Target, a Sphingomonadaceae thioesterase: MSNLETDLYLFEPHPDMPGWMRWRMKDEARFSGVVGELAVRRDGDRAIIRMQPRPGHSNLVGTVHGGALLTLIDNALFIAPRFLDNPGMRGVTVDLSTQFMAAADIVRPIDLTLEIMRETGRMMFMRGTIEQEGDMVATFMGIIRKIS

Starting minibinder, 93 residues: HPLTREEQRELIRRLARDVEKAARALHEVLKRNPGGEDLPEIEAAVSKLQDAKLALFISADEHGFSVDKIMRYMVHDEEGILVFLPGFDEVLN

Structure prediction before any mutation:
């Protein structure tokens, strides 16, 4: 039995979405708090992380700011391993590569899907996508160097 | 039979060439679609490049080569195409 809650984040069954967990940085003033509350679930070997856009995520033209999406991706590189059989993994981002394919509207939920492609003694290699209701928004890959 | 060290080096060289090939293929797709017209074709080319990069980095790490050092030799040329700098072979020693 793994205890996945920490003093740093809220992680519990989602009250309104059966089969999903809530995830939120407790100290919302930290930079990672930009993404707000997330819903997380496992689908086989993949994690699905949902962010509901907020007005504060908007860019100058009324779509989701690319920086908010990048923050979601960087958070996901940390959240997903803990959820996908690697509780207590600590690391630093070595590489984050994202291709934005389309704008994300400020209304529909944003779904990030991530899979761990490989884990070694020193590294974790991940890839995924961001979609809104099946419409492609971005693809990404990320590499974490694990720390003790 | 496990790969010899030299066979491992040759594998990494091949995977690096695959990255360059995928990067050139993506460049050609983007040239054909200057306004992003064929999004599925672009998505496929991006995915191939990402897969090639992952294959290289995963194999390098598994065989004890430094991913950090390999990344230092990966650059974008004047046309924006991902290539490996001269001297990359020495990183594999």
């Amino acid at each position: 039995m793994s205890n996945l809650e920490t003093d740093l984040y809220l992680f519990e069954p989602h009250p309104d979405m059966p089969g999903w967990m809530r995830w939120r940085m407790k100290d919302e003033a930290r930079f990672s708090g930009v993404v707000g509350e997330l819903a997380v679930r496992r689908d086989g070997d993949r994690a699905i992380i949902r962010m509901q856009p907020r007005p504060g995520h908007s860019n100058l033209v009324g779509t989701v700011h690319g920086g908010a999406l990048l923050t979601l991706i960087d958070n996901a590189l940390f959240i997903a391993p803990r959820f996908l059989d690697n509780p207590g993994m600590r690391g630093v981002t070595v590489d984050l590569s994202t291709q934005f394919m389309a704008a994300a509207d400020i209304v529909r939920p944003i779904d990030l899907t991530l899979e761990i492609m490989r884990e070694t003694g020193r590294m974790m290699f991940m890839r995924g996508t961001i979609e809104q209701e099946g419409d492609m928004v971005a693809t990404f890959m990320g590499i974490i160097r694990k720390i003790s | 039979h496990p790969l010899t060290r030299e066979e491992q080096r040759e594998l990494i060289r091949r995977l690096a060439r695959d990255v360059e090939k995928a990067a050139r293929a993506l460049h050609e797709v983007l040239k054909r679609n200057p306004g992003g017209e064929d999004l599925p074709e672009i998505e496929a080319a991006v995915s191939k490049l990402q897969d090639a990069k992952l294959a290289l980095f995963i194999s390098a790490d598994e065989h004890g080569f430094s991913v950090d050092k390999i990344m230092r030799y990966m650059v974008h040329d004047e046309e924006g195409i991902l290539v490996f700098l001269p001297g990359f072979d020495e990183v594999l020693n």

The site lay across the target's strands and adjoining loops, where hydrophobic M101, M123, F125, M141 and I143 sat among charged D95, R118, R127 and R145. The binder covered it mainly with helix 2, joined by helix 3. All structures and binding effects described here were computed, and none was measured.

The first design carried D61V, in helix 2, and predicted binding was reduced relative to the start. D61 had hydrogen-bonded to target T120 and rested against M123 and F125. Valine cannot make that side-chain bond, a plausible cause, although the new complex could not be modelled reliably.

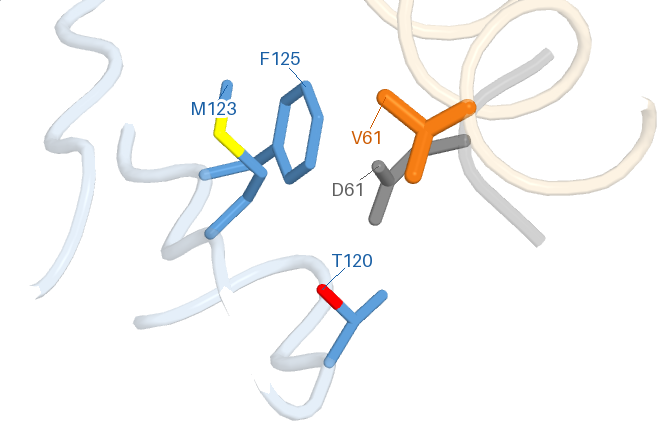
D61V, with the old side chain in gray, the new one in orange, and target T120, M123 and F125 in blue. The close-ups each come from a single predicted structure, whose polar contacts are dashed; a bond that most other predictions lack is treated as absent in the text.

I58M, a turn earlier in the helix, gave a poorer predicted binder than the start. I58 had lain against target R118 and F125. No dependable structure emerged, but flexible methionine may fill that space less snugly than branched isoleucine.

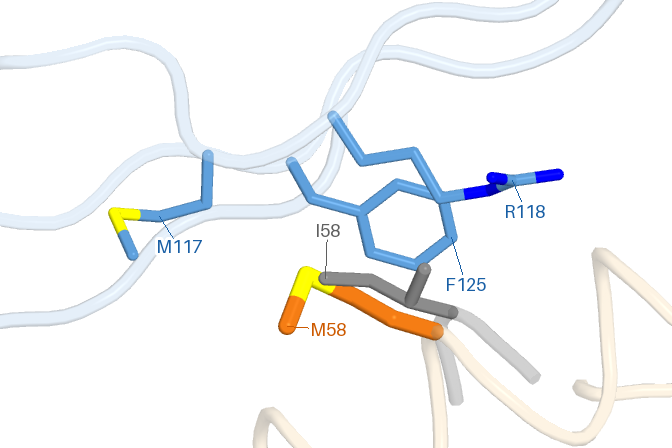
I58M beside target M117, R118 and F125.

With L26Y, V46I and M71L, one edit in each helix, predicted binding was greatly improved. I46 kept valine's contact with target Q99 and, one carbon larger, also reached M101. Y26 grazed target Q99, whereas leucine had made no lasting contact. L71 stayed against target D95 but gave up V94, and binder L54 gained target M117. Fuller hydrophobic packing may have helped, though no single edit could be credited. All three were carried forward in the best design so far.

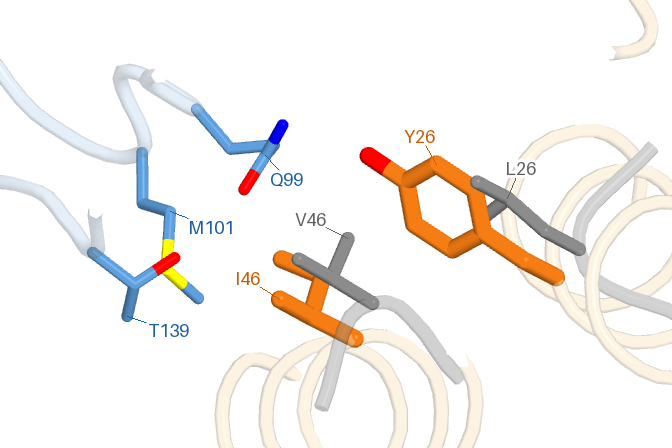
V46I and L26Y with target Q99, M101 and T139.

Adding I42M, F57V and L71Y made the design far less likely to bind, by the model. I42 had touched target M101, L71 had touched target D95, and the F57 ring had spanned target F125, M141 and I143. Valine would probably leave that patch underfilled, but with three edits and no trustworthy pose, the cause stayed open.

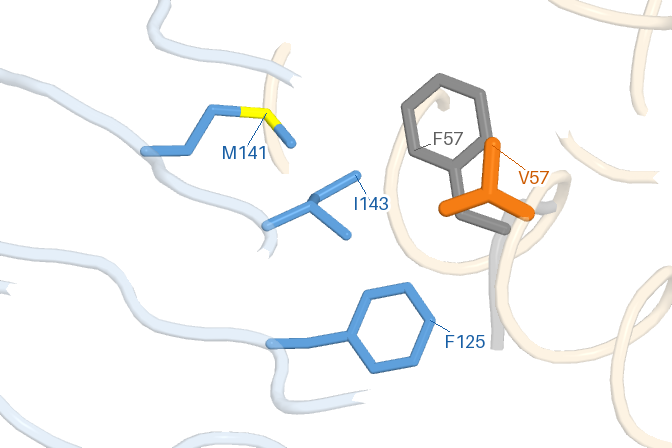
F57V with target F125, M141 and I143.

L54R, I58Y and D68E together sharply reduced predicted binding. Beforehand, L54 had contacted target M117, R127 and M141, I58 had met target R118 and F125, and D68 had formed a salt bridge with target R145. The variant could not be placed with confidence. Arginine near target R127 might be repelled and tyrosine might crowd its neighbours, but the effects were not separable.

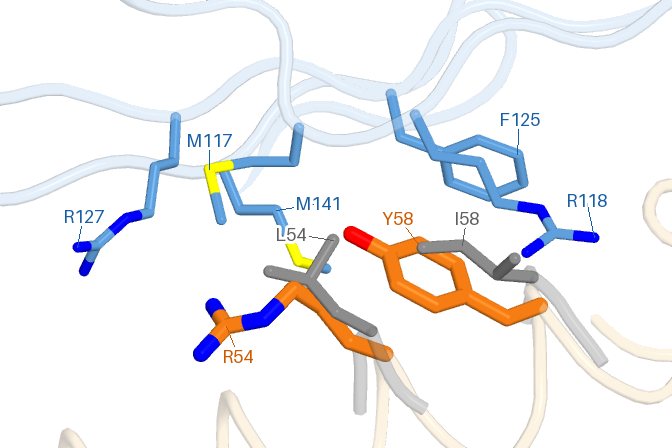
L54R and I58Y among target M117, R118, F125, R127 and M141.

L54Y alone produced a much poorer predicted binder. Tyrosine retained leucine's partners, added target F125 and hydrogen-bonded to the backbone of target M126. Elsewhere, binder E43 lost target M136, and binder K53 lost its hydrogen bond to target S97. Accommodating the larger ring may have shifted the helix at the expense of distant contacts.

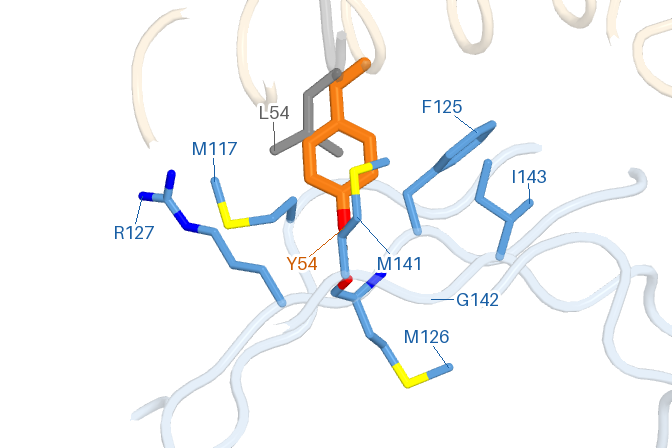
L54Y with target M117, F125, M126, R127 and M141.

The next design combined L39M, K53R and I58V, and predicted binding was reduced. M39 still met target M101, and V58 still met target R118 and F125. R53 stayed on target M141 but exchanged the hydrogen bond to S97 for a salt bridge with D95. Binder L54 traded target R127 for F125, and binder F57 lost target M141. The new charge pair may not have compensated for looser packing.

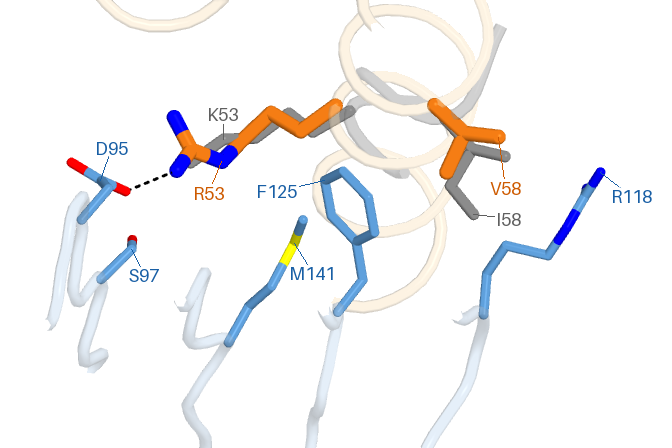
K53R and I58V with target D95, S97, R118, F125 and M141.

F57D left the design much less likely to bind, by the model. Aspartate touched target F125 and I143 but no longer M141, and binder D61 lost its packing against target T120. Burying a carboxylate on a hydrophobic patch was probably costly, as was giving up the ring.

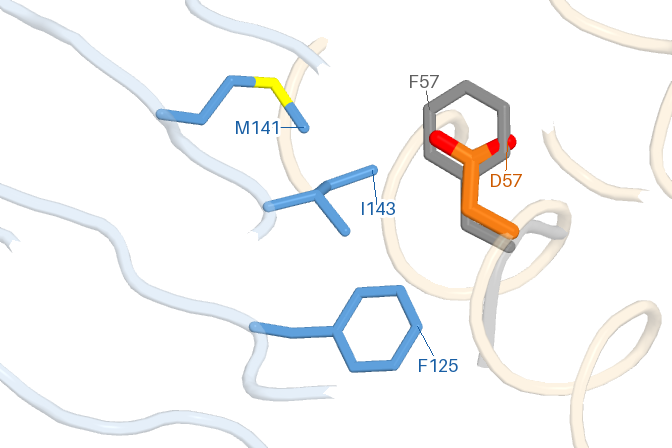
F57D beside target F125, M141 and I143.

With Q50F, in the middle of helix 2, predicted binding was essentially unchanged. Glutamine had only brushed target Q99, R127, T139, F140 and M141, while phenylalanine packed against all of these plus S97 and T98. Binder Y26 and S47 gained hydrogen bonds to target Q99 and R127, respectively. However, binder I46 lost target M101, and binder L54 swapped target M117 for F125. Gains and losses may have cancelled, and the edit was not kept.

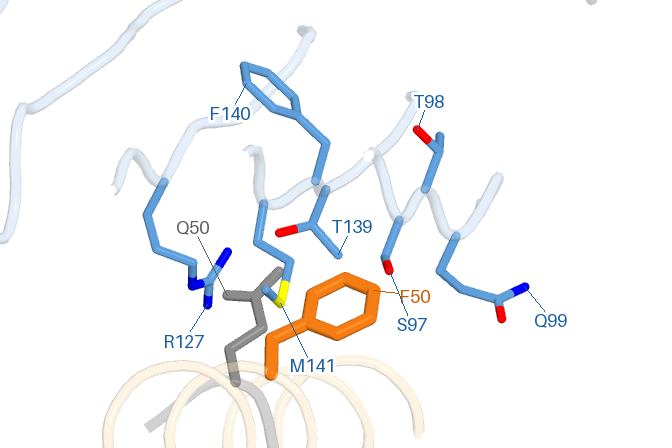
Q50F with target S97, T98, Q99, R127, T139, F140 and M141.

Combining D51Y, I58W and D61F gave a far poorer predicted binder. The edits removed the carboxylates that had paired with target R127 and hydrogen-bonded to T120, and put a bulky ring where isoleucine had met target R118 and F125. Lost polar pairing and crowding were both plausible, with no reliable structure to distinguish them.

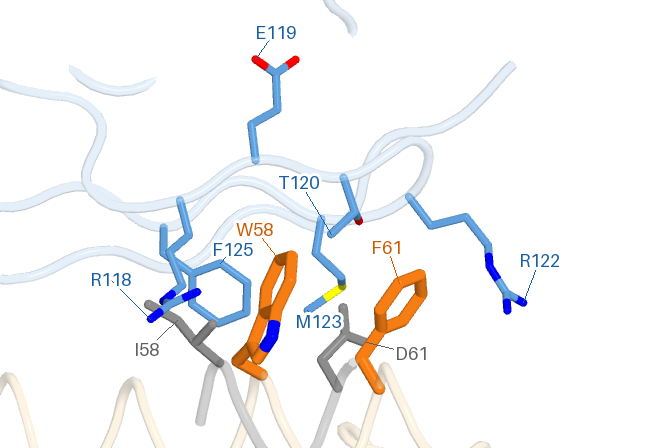
D61F and I58W near target R118, T120, R122, M123 and F125.

After F57N, predicted binding was greatly reduced. Of the ring's three target partners, asparagine kept only I143. Binder L39 and L54 lost target M101 and M117, respectively, although binder Y26 gained a hydrogen bond to target Q99. Since asparagine is neutral, charge alone seemed unlikely to explain F57D, and the missing hydrophobic ring was the common feature.

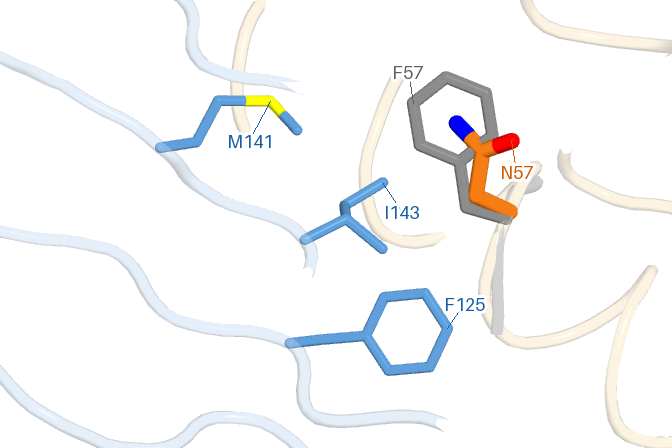
F57N with target F125, M141 and I143.

R32K, P40E and E43L yielded a better predicted binder. Positions 32, in helix 1, and 40, in helix 2, had no persistent target contact before or after. E43 had lain on target M101 and M136, while L43 touched only M136. Binder L39 lost target M101, binder K53 lost its bond to target S97, and binder L54 moved from target R127 to F125. Leucine may suit a methionine surface better than glutamate does, but the contacts did not clearly explain the gain. This became the best design so far.

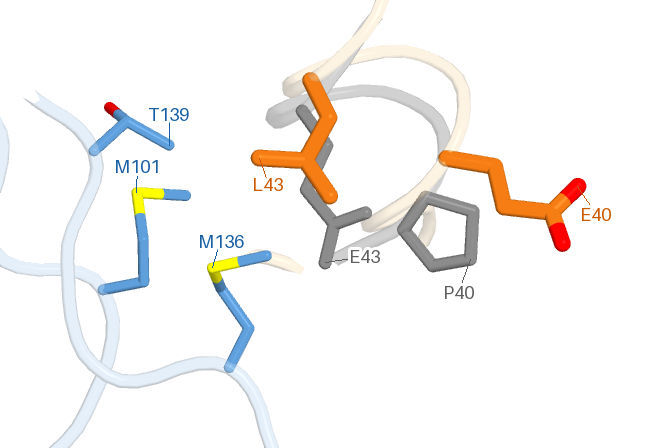
E43L and P40E with target M101, M136 and T139.

On that background, D68E in helix 3 improved predicted binding and was kept. Glutamate preserved the salt bridge with target R145 and also reached V94, probably through its extra methylene. Binder I42 picked up target M101. The result suggested that the earlier loss with L54R, I58Y and D68E came from the other two edits, although the background differed.

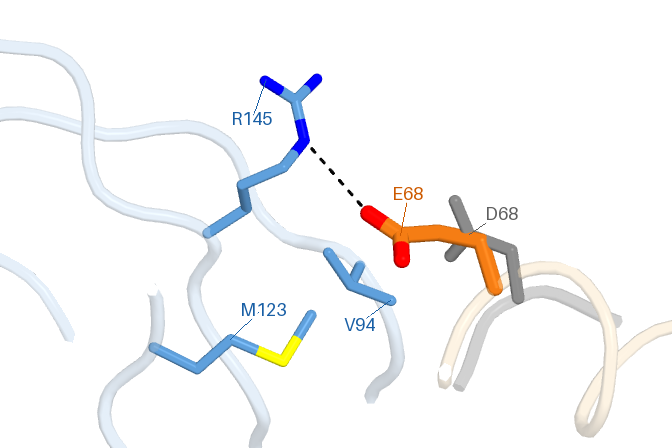
D68E beside target V94, M123 and R145.

A design with D61F, E68W and L71N was far less likely to bind, by the model. D61 had hydrogen-bonded to target T120 and, by this stage, formed a salt bridge with R122. E68 had engaged target V94 and R145, and L71 had touched target D95. No credible pose was obtained, but replacing both acids with large rings removed their charge pairing, a likely contributor.

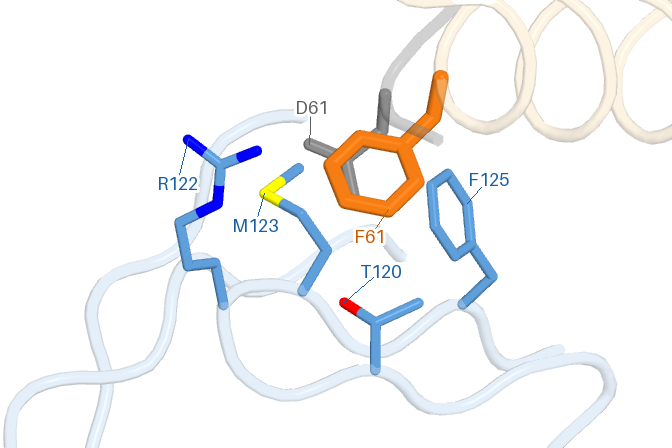
D61F with target T120, R122, M123 and F125.

L43T, L54T and D61T strongly reduced predicted binding. L43 had covered target M101 and M136, and L54 had covered target M117, F125 and M141. Smaller, more polar threonine would probably cover these poorly, and it lacks the charge with which D61 paired with target R122. The new contacts were too uncertain to check this.

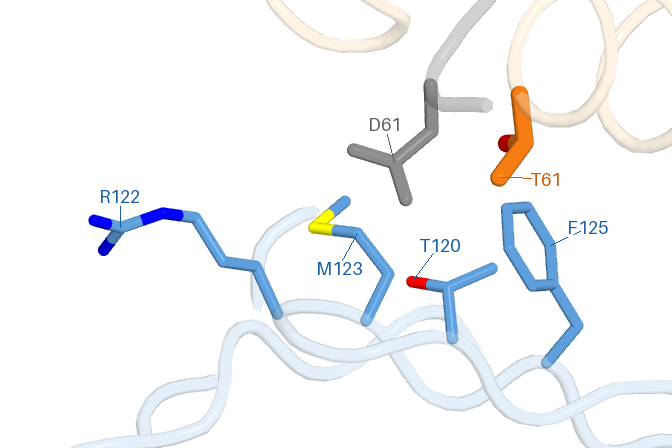
D61T with target T120, R122, M123 and F125.

The best design overall carried L26Y, R32K, P40E, E43L, V46I, D68E and M71L. It was a far better predicted binder than the start, with a confidently modelled interface.

Final sequence: HPLTREEQRELIRRLARDVEKAARAYHEVLKKNPGGEDLEEILAAISKLQDAKLALFISADEHGFSVEKILRYMVHDEEGILVFLPGFDEVLN

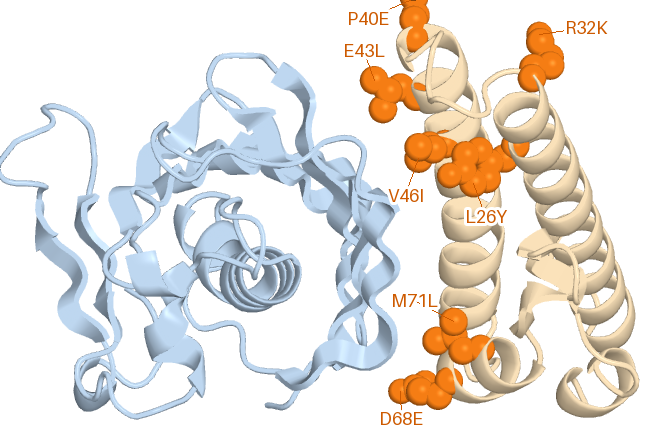
The final complex, with the target in pale blue, the binder in pale orange, and side chains that differ from the start as orange spheres.

Against this target, the predictions favor a helix with a closely fitted hydrophobic centre: binder L54, F57 and I58 over target M117, F125, M141 and I143. Position 57 did best with its aromatic ring, and 54 and 58 with leucine and isoleucine. Aliphatic binder L43 and I46 extend the packing toward target M101 and M136, though each arrived alongside other edits.

Around that centre, the predictions favor acids facing the target's arginines: binder D51 with R127, D61 with R122 and neighbouring T120, E62 with R118, and E68, in preference to aspartate, with R145. They argue against small or polar residues at binder position 57, tyrosine at 54, methionine at 58 and loss of the carboxylate at 61. Extra local contacts, as at 50 and 54, brought no predicted benefit by themselves.